Mutating a nanobody against a HicB family antitoxin

The target is a bacterial HicB family antitoxin from a type II toxin-antitoxin system.

Target sequence: MDRRTYTVLLEPDPERGGFTATVPAIPEVVTEGDDETHALAMAREAIELYLRYADEKGLPLPVEPEPFRLAVVEVNVEALAAAE

Starting nanobody, numbered sequentially along the chain: QVQLQESGGGLVQAGGSLKLSCTASGLTSSISAMGWFRQIARKKREFVASITRRSGRINYLDSVKGRFIISRDDAKNTLYLQMNSLKPEDTAVYYCAASPFANLLYDEELYAYWGQGTQVTVSS

Backbone model:
Amino acid sequence: MDRRTYTVLLEPDPERGGFTATVPAIPEVVTEGDDETHALAMAREAIELYLRYADEKGLPLPVEPEPFRLAVVEVNVEALAAAE
Amino acid sequence: QVQLQESGGGLVQAGGSLKLSCTASGLTSSISAMGWFRQIARKKREFVASITRRSGRINYLDSVKGRFIISRDDAKNTLYLQMNSLKPEDTAVYYCAASPFANLLYDEELYAYWGQGTQVTVSS
């Protein structure tokens, strides 16, 4: 059994609850879930369907050779306020 | 895992209206979006309309925009297509479909679940 891992980004929906799920290695895949666990399950199903579709079409199968990294940067907003 | 059943098709005169229904059962939590496709004899199925379950984003085929209205009743797991001002060129078998995607909804190949279809015939 060939298993691959893909990073999934979960964006909370503050108005409706739940999450939008996107997959950086496969920008075509967007789905949604009622909570974090459900959104990850939906992402898995969507990724699997997309990979089957890509394989049947002879398209390159997307890979994520290294996990994506999340980082935080600090910015100075006073410059933005001065520009306004 | 998801079963879809259409109803509401039939024969109607041009200018008339029909309302199609599609009830989803089974593992309906696997559905992120639903849509309607139609097939005119010996042609590829044509996208008609879609709606996403959570965000409610709607898309229409240009030729039906303003005449057809897609909607859903989440409590009943039912998708609707209100078809107004029907024309003979709307004659087709209409299919309900469901997708785990919230995007790419024009592509029939990315819908995982399909109904059996319901015939709509618009007489001139």

All structures and binding outcomes described here are computed predictions, not measurements.

1. What happens on mutating the binder's arginine 54 to tyrosine, in CDR2? The mutant ranks lower. Arg54 forms a salt bridge with target Asp34 and hydrogen bonds to the backbone of target Gly17 and Gly33. With tyrosine the nanobody cannot be placed reliably, perhaps because a neutral ring cannot replace a flexible, positive side chain.

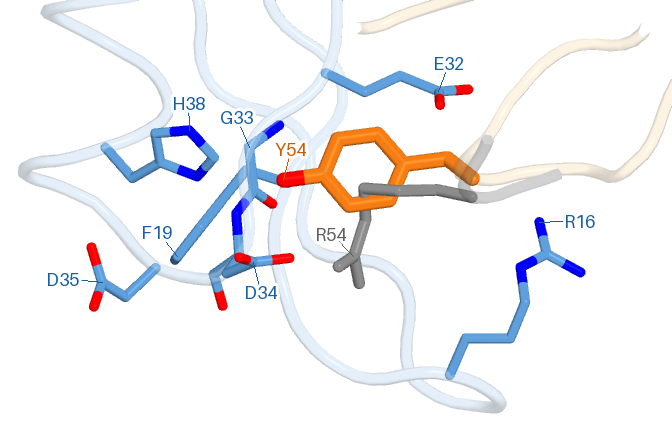
Arginine 54 to tyrosine, overlaid on the earlier pose, with the old side chain gray, the new one orange and target residues, including Glu32 and Asp34, blue. The close-ups each come from a single predicted structure, whose polar contacts are dashed; a bond that most other predictions lack is treated as absent in the text.

2. What comes of pairing aspartate 107 to glutamate with leucine 110 to phenylalanine, in CDR3? The ranking hardly moves, and neither is kept. Phe110 reaches target Tyr50 as well as Tyr53, but Glu107 lacks the aspartate's hydrogen bond to Tyr53. Binder Glu109 also loses its salt bridge with target Lys57, so gains and losses may cancel.

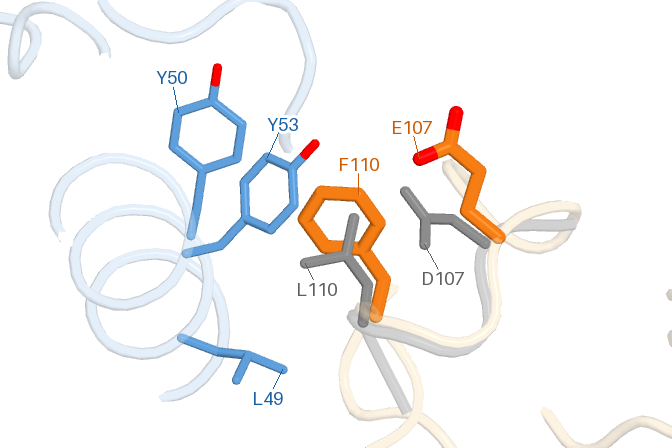
Aspartate 107 to glutamate and leucine 110 to phenylalanine, beside target Leu49, Tyr50 and Tyr53.

3. How does asparagine 103 to leucine, in CDR3, fare? The predicted effect is negative. Asn103 hydrogen bonds to the backbone of target Glu28 and Val30. Leucine is similar in size but has no amide to make those bonds, which may be why the mutant's position is uncertain.

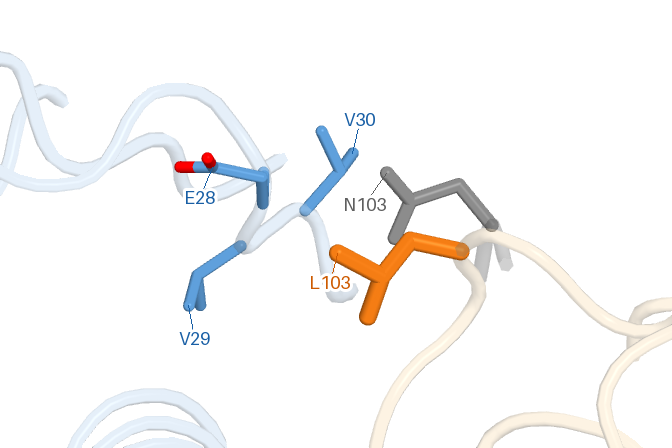
Asparagine 103 to leucine, overlaid on the earlier pose near target Glu28, Val29 and Val30.

4. What about the neighboring alanine 102 to valine? This is predicted to stabilize the complex, and the mutant becomes the working design. Both residues pair backbone to backbone with target Val30 and rest against Val30, Thr31 and Glu32. Valine's extra bulk and preference for strands plausibly suit this strand. Elsewhere, binder Arg54 gains a salt bridge to target Glu32 as binder Ser55 loses its bond there, and binder Tyr113 replaces Ser30 in bonding to target Glu45.

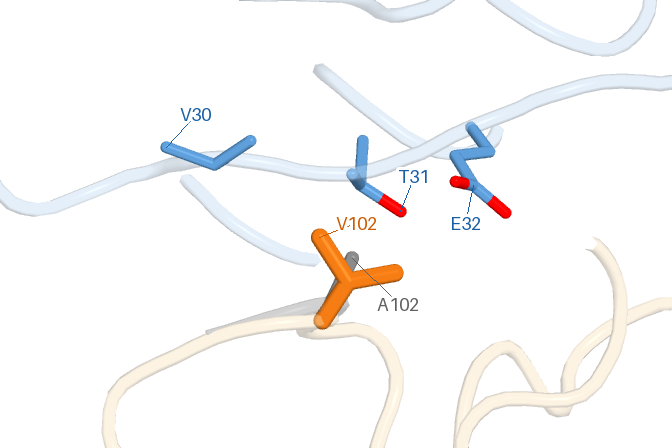
Alanine 102 to valine, with target Val30, Thr31 and Glu32.

5. What does arginine 54 to aspartate do? The mutant ranks far lower, with no dependable binding geometry. Arg54 pairs with target Glu32 and Asp34, so an acid here probably turns attraction into repulsion.

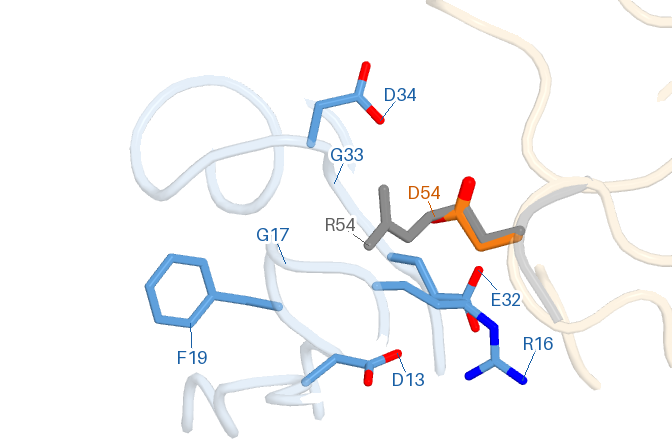
Arginine 54 to aspartate, overlaid on the earlier pose near target Arg16, Glu32 and Asp34.

6. What follows from serine 29 to histidine, in CDR1? The predicted effect is neutral, and serine stays. The hydrogen bond to target His38 comes from the binder's backbone and survives. The new ring also leans on His38, without evident benefit.

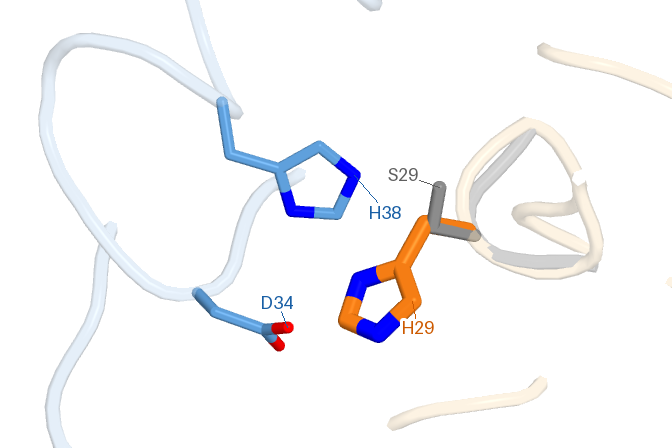
Serine 29 to histidine, beside target Asp34 and His38.

7. How do arginine 53 to asparagine, in CDR2, and leucine 110 to tyrosine act together? They are predicted to destabilize the complex. Arg53 forms a salt bridge with target Asp34 and Leu110 lies against target Tyr53, whereas the mutant's contacts cannot be assigned with confidence. The lost charge is a plausible cause, but neither mutation is tested alone.

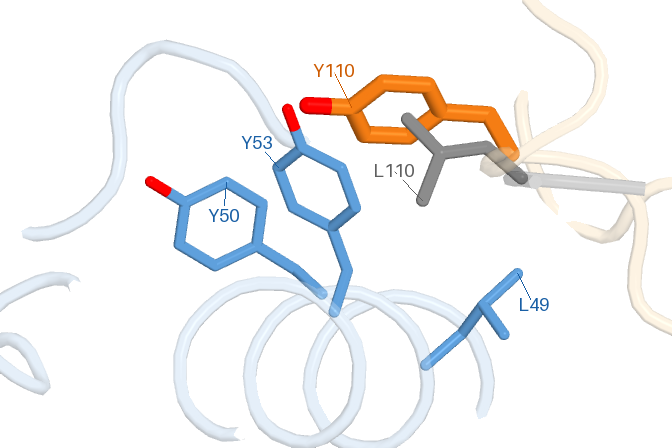
Leucine 110 to tyrosine, with target Leu49, Tyr50 and Tyr53.

8. Where does arginine 54 to lysine rank? It is about level with the working design, which keeps arginine. Lys54 hydrogen bonds to the backbone of target Arg16 and Gly17 and still lies along Glu32 and Gly33. The salt bridges disappear, suggesting that a positive charge near this acidic patch may be enough.

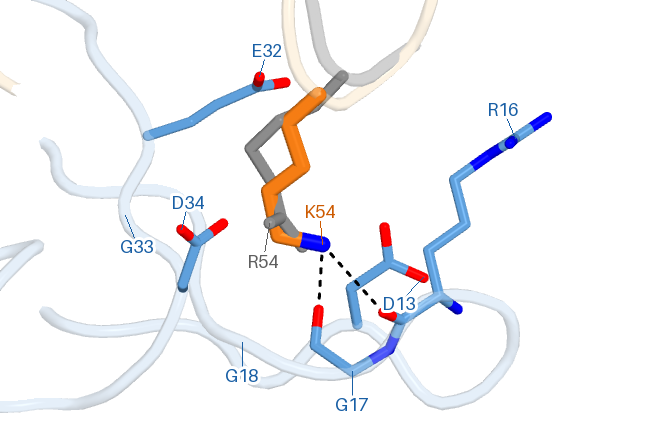
Arginine 54 to lysine, among target Arg16, Gly17, Glu32 and Asp34.

9. What is the effect of phenylalanine 101 to arginine, in CDR3? The mutant ranks lower. Phe101 sits among target Val29, Ala46, Leu49 and Tyr50. Arginine yields no trustworthy placement, probably because burying a charge in this nonpolar pocket is costly.

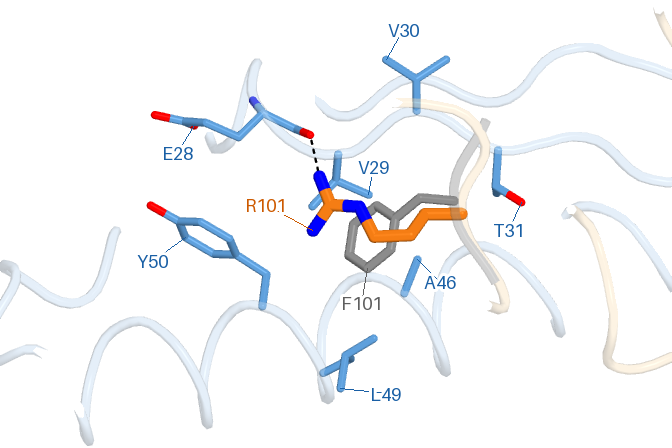
Phenylalanine 101 to arginine, with target Val29, Ala46, Leu49 and Tyr50.

10. And arginine 54 to glutamine? The predicted effect is negative. Gln54 retains a hydrogen bond to the backbone of target Gly17 and still touches Glu32, but forms no salt bridges. Since lysine also lacks them and holds level, the missing positive charge is the likelier explanation.

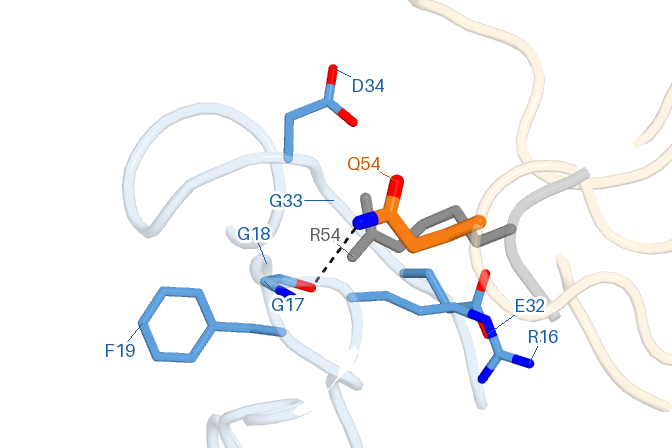
Arginine 54 to glutamine, near target Gly17, Glu32 and Asp34.

11. What results from serine 30 to arginine, in CDR1, with glutamate 108 to proline, in CDR3? The mutant ranks higher, and both mutations enter the working design. Ser30 only grazes target Met42 and Glu45, while Arg30 lies against Glu45 and forms a salt bridge with it, despite target Arg44 nearby. Binder Arg54 loses its bridge to target Glu32. Position 108 makes no lasting target contact before or after, but proline might stiffen the loop, so the credit cannot be assigned.

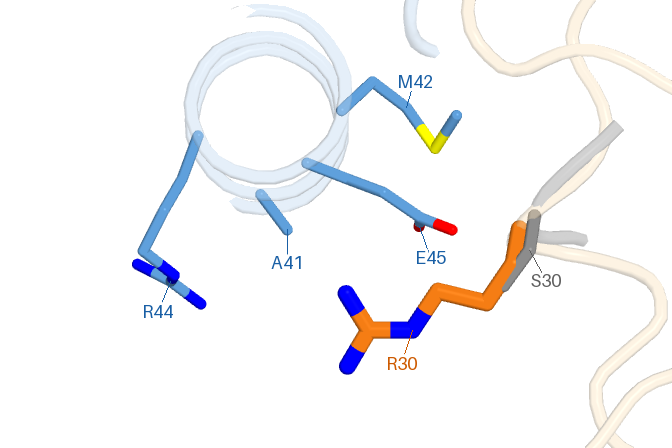
Serine 30 to arginine, beside target Met42, Arg44 and Glu45.

12. How does leucine 110 to isoleucine compare? It is predicted to destabilize the complex. Leu110 rests on target Tyr53, whereas Ile110 merely brushes target Leu49. Branching closer to the backbone may keep the side chain from reaching the ring.

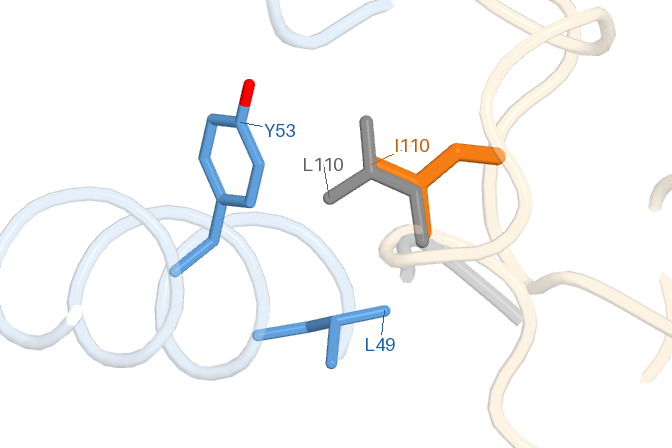
Leucine 110 to isoleucine, with target Leu49 and Tyr53.

13. What happens with proline 100 to alanine, in CDR3? This mutant ranks lower. Ala100 keeps the backbone hydrogen bond to target Thr31 and the contact with Glu45, but loses Ala46 and Leu49. The proline ring seems to fill space against the target helix that a methyl group cannot.

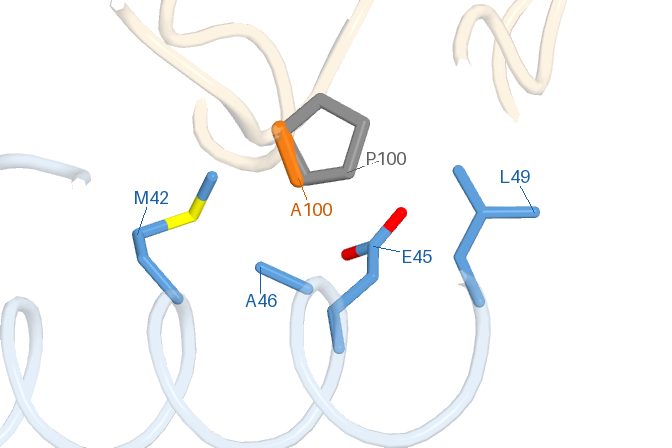
Proline 100 to alanine, near target Glu45, Ala46 and Leu49.

14. What about phenylalanine 101 to leucine? The predicted effect is positive, and leucine joins the working design. Leu101 still contacts target Val29 and Ala46 but gives up Leu49 and Tyr50. The contacts alone do not explain the gain, though a smaller nonpolar side chain may fit with less strain.

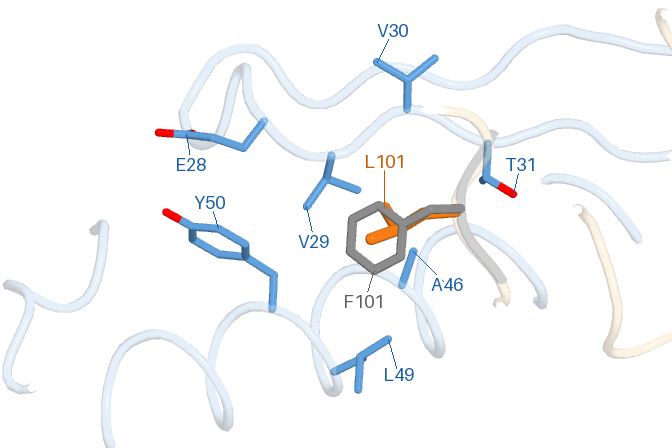
Phenylalanine 101 to leucine, among target Val29, Ala46, Leu49 and Tyr50.

15. How does serine 29 to phenylalanine fare? It is predicted to stabilize the complex and is carried forward. Phe29 loses the backbone hydrogen bond to target His38 and has no persistent target contact. Binder Arg30 takes over that bond, settles against His38 and moves its salt bridge from target Glu45 to Asp34. The benefit may therefore be indirect, through a rearranged CDR1.

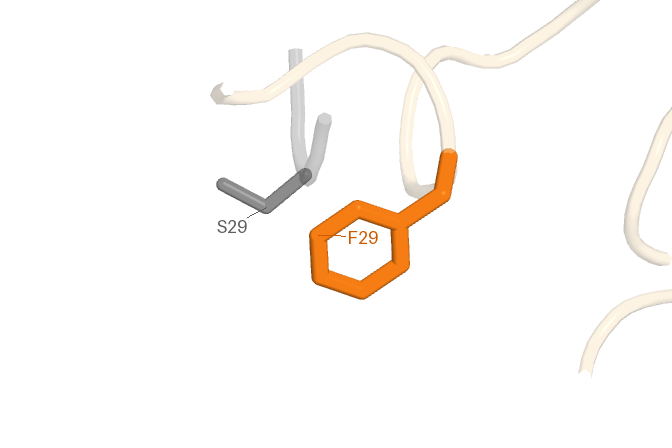
Serine 29 to phenylalanine, with the old binder overlaid on the new pose and no target residue near enough to draw.

16. What does threonine 52 to isoleucine, in CDR2, do? The predicted effect is strongly negative. Thr52 has no consistent contact with the target, and Ile52 only skims target Glu32. Binder Arg30, however, leaves target Asp34 and His38 and returns to Glu45, while binder Arg54 gains a salt bridge with target Asp13. Threonine may support the loops' shape, but the contacts do not account for so large a drop.

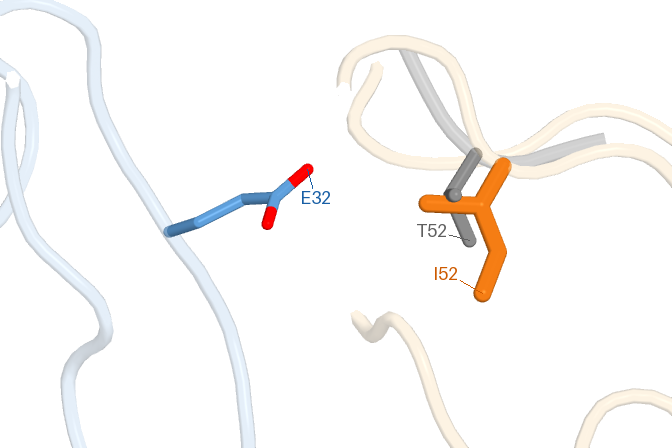
Threonine 52 to isoleucine, beside target Glu32.

17. Where does aspartate 107 to glutamate rank on its own? It ranks about the same, and aspartate stays. The hydrogen bond to target Tyr53 gives way to a glancing contact, which suggests that this bond contributes little.

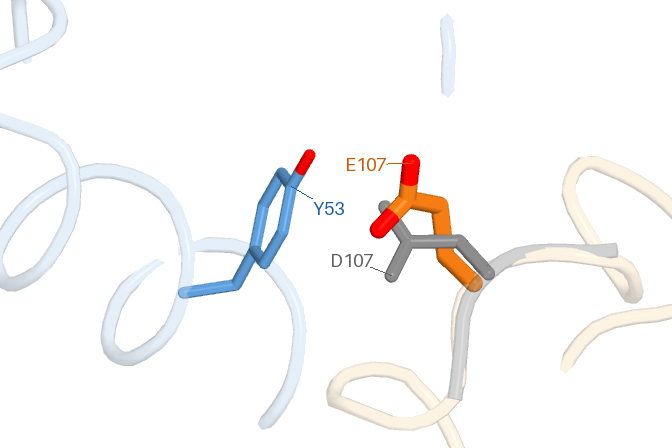
Aspartate 107 to glutamate, beside target Tyr53.

The best design overall is mutant 15, which ranks far higher than the start and has a confidently predicted interface. It carries serine 29 to phenylalanine, serine 30 to arginine, phenylalanine 101 to leucine, alanine 102 to valine and glutamate 108 to proline.

Final sequence: QVQLQESGGGLVQAGGSLKLSCTASGLTFRISAMGWFRQIARKKREFVASITRRSGRINYLDSVKGRFIISRDDAKNTLYLQMNSLKPEDTAVYYCAASPLVNLLYDPELYAYWGQGTQVTVSS

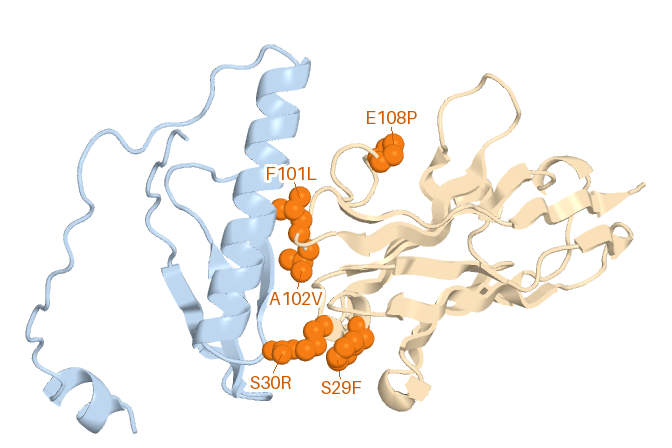
The final complex, with the target pale blue, the binder pale orange and the side chains that differ from the start as orange spheres.

Against this target, the predictions favor a CDR3 that follows the strand from target Val30 to Glu32 and covers the nonpolar face of the adjacent helix. In the binder, that means proline at 100, a nonpolar residue at 101 with leucine preferred to phenylalanine, valine at 102, asparagine at 103 to bond with the target backbone, and leucine at 110 against target Tyr53.

They also favor positive charge facing target Glu32 and Asp34. Arginine or lysine serves at binder position 54, while binder Arg53 and Arg30 both pair with Asp34 in the final model. Binder Phe29 appears to help indirectly, and Arg30 and Pro108 are supported only as a pair.

The binder changes that the predictions disfavor most are aspartate at 54 and isoleucine at 52. They also argue against tyrosine or glutamine at 54, arginine in the pocket at 101, alanine at 100, leucine at 103 and isoleucine at 110.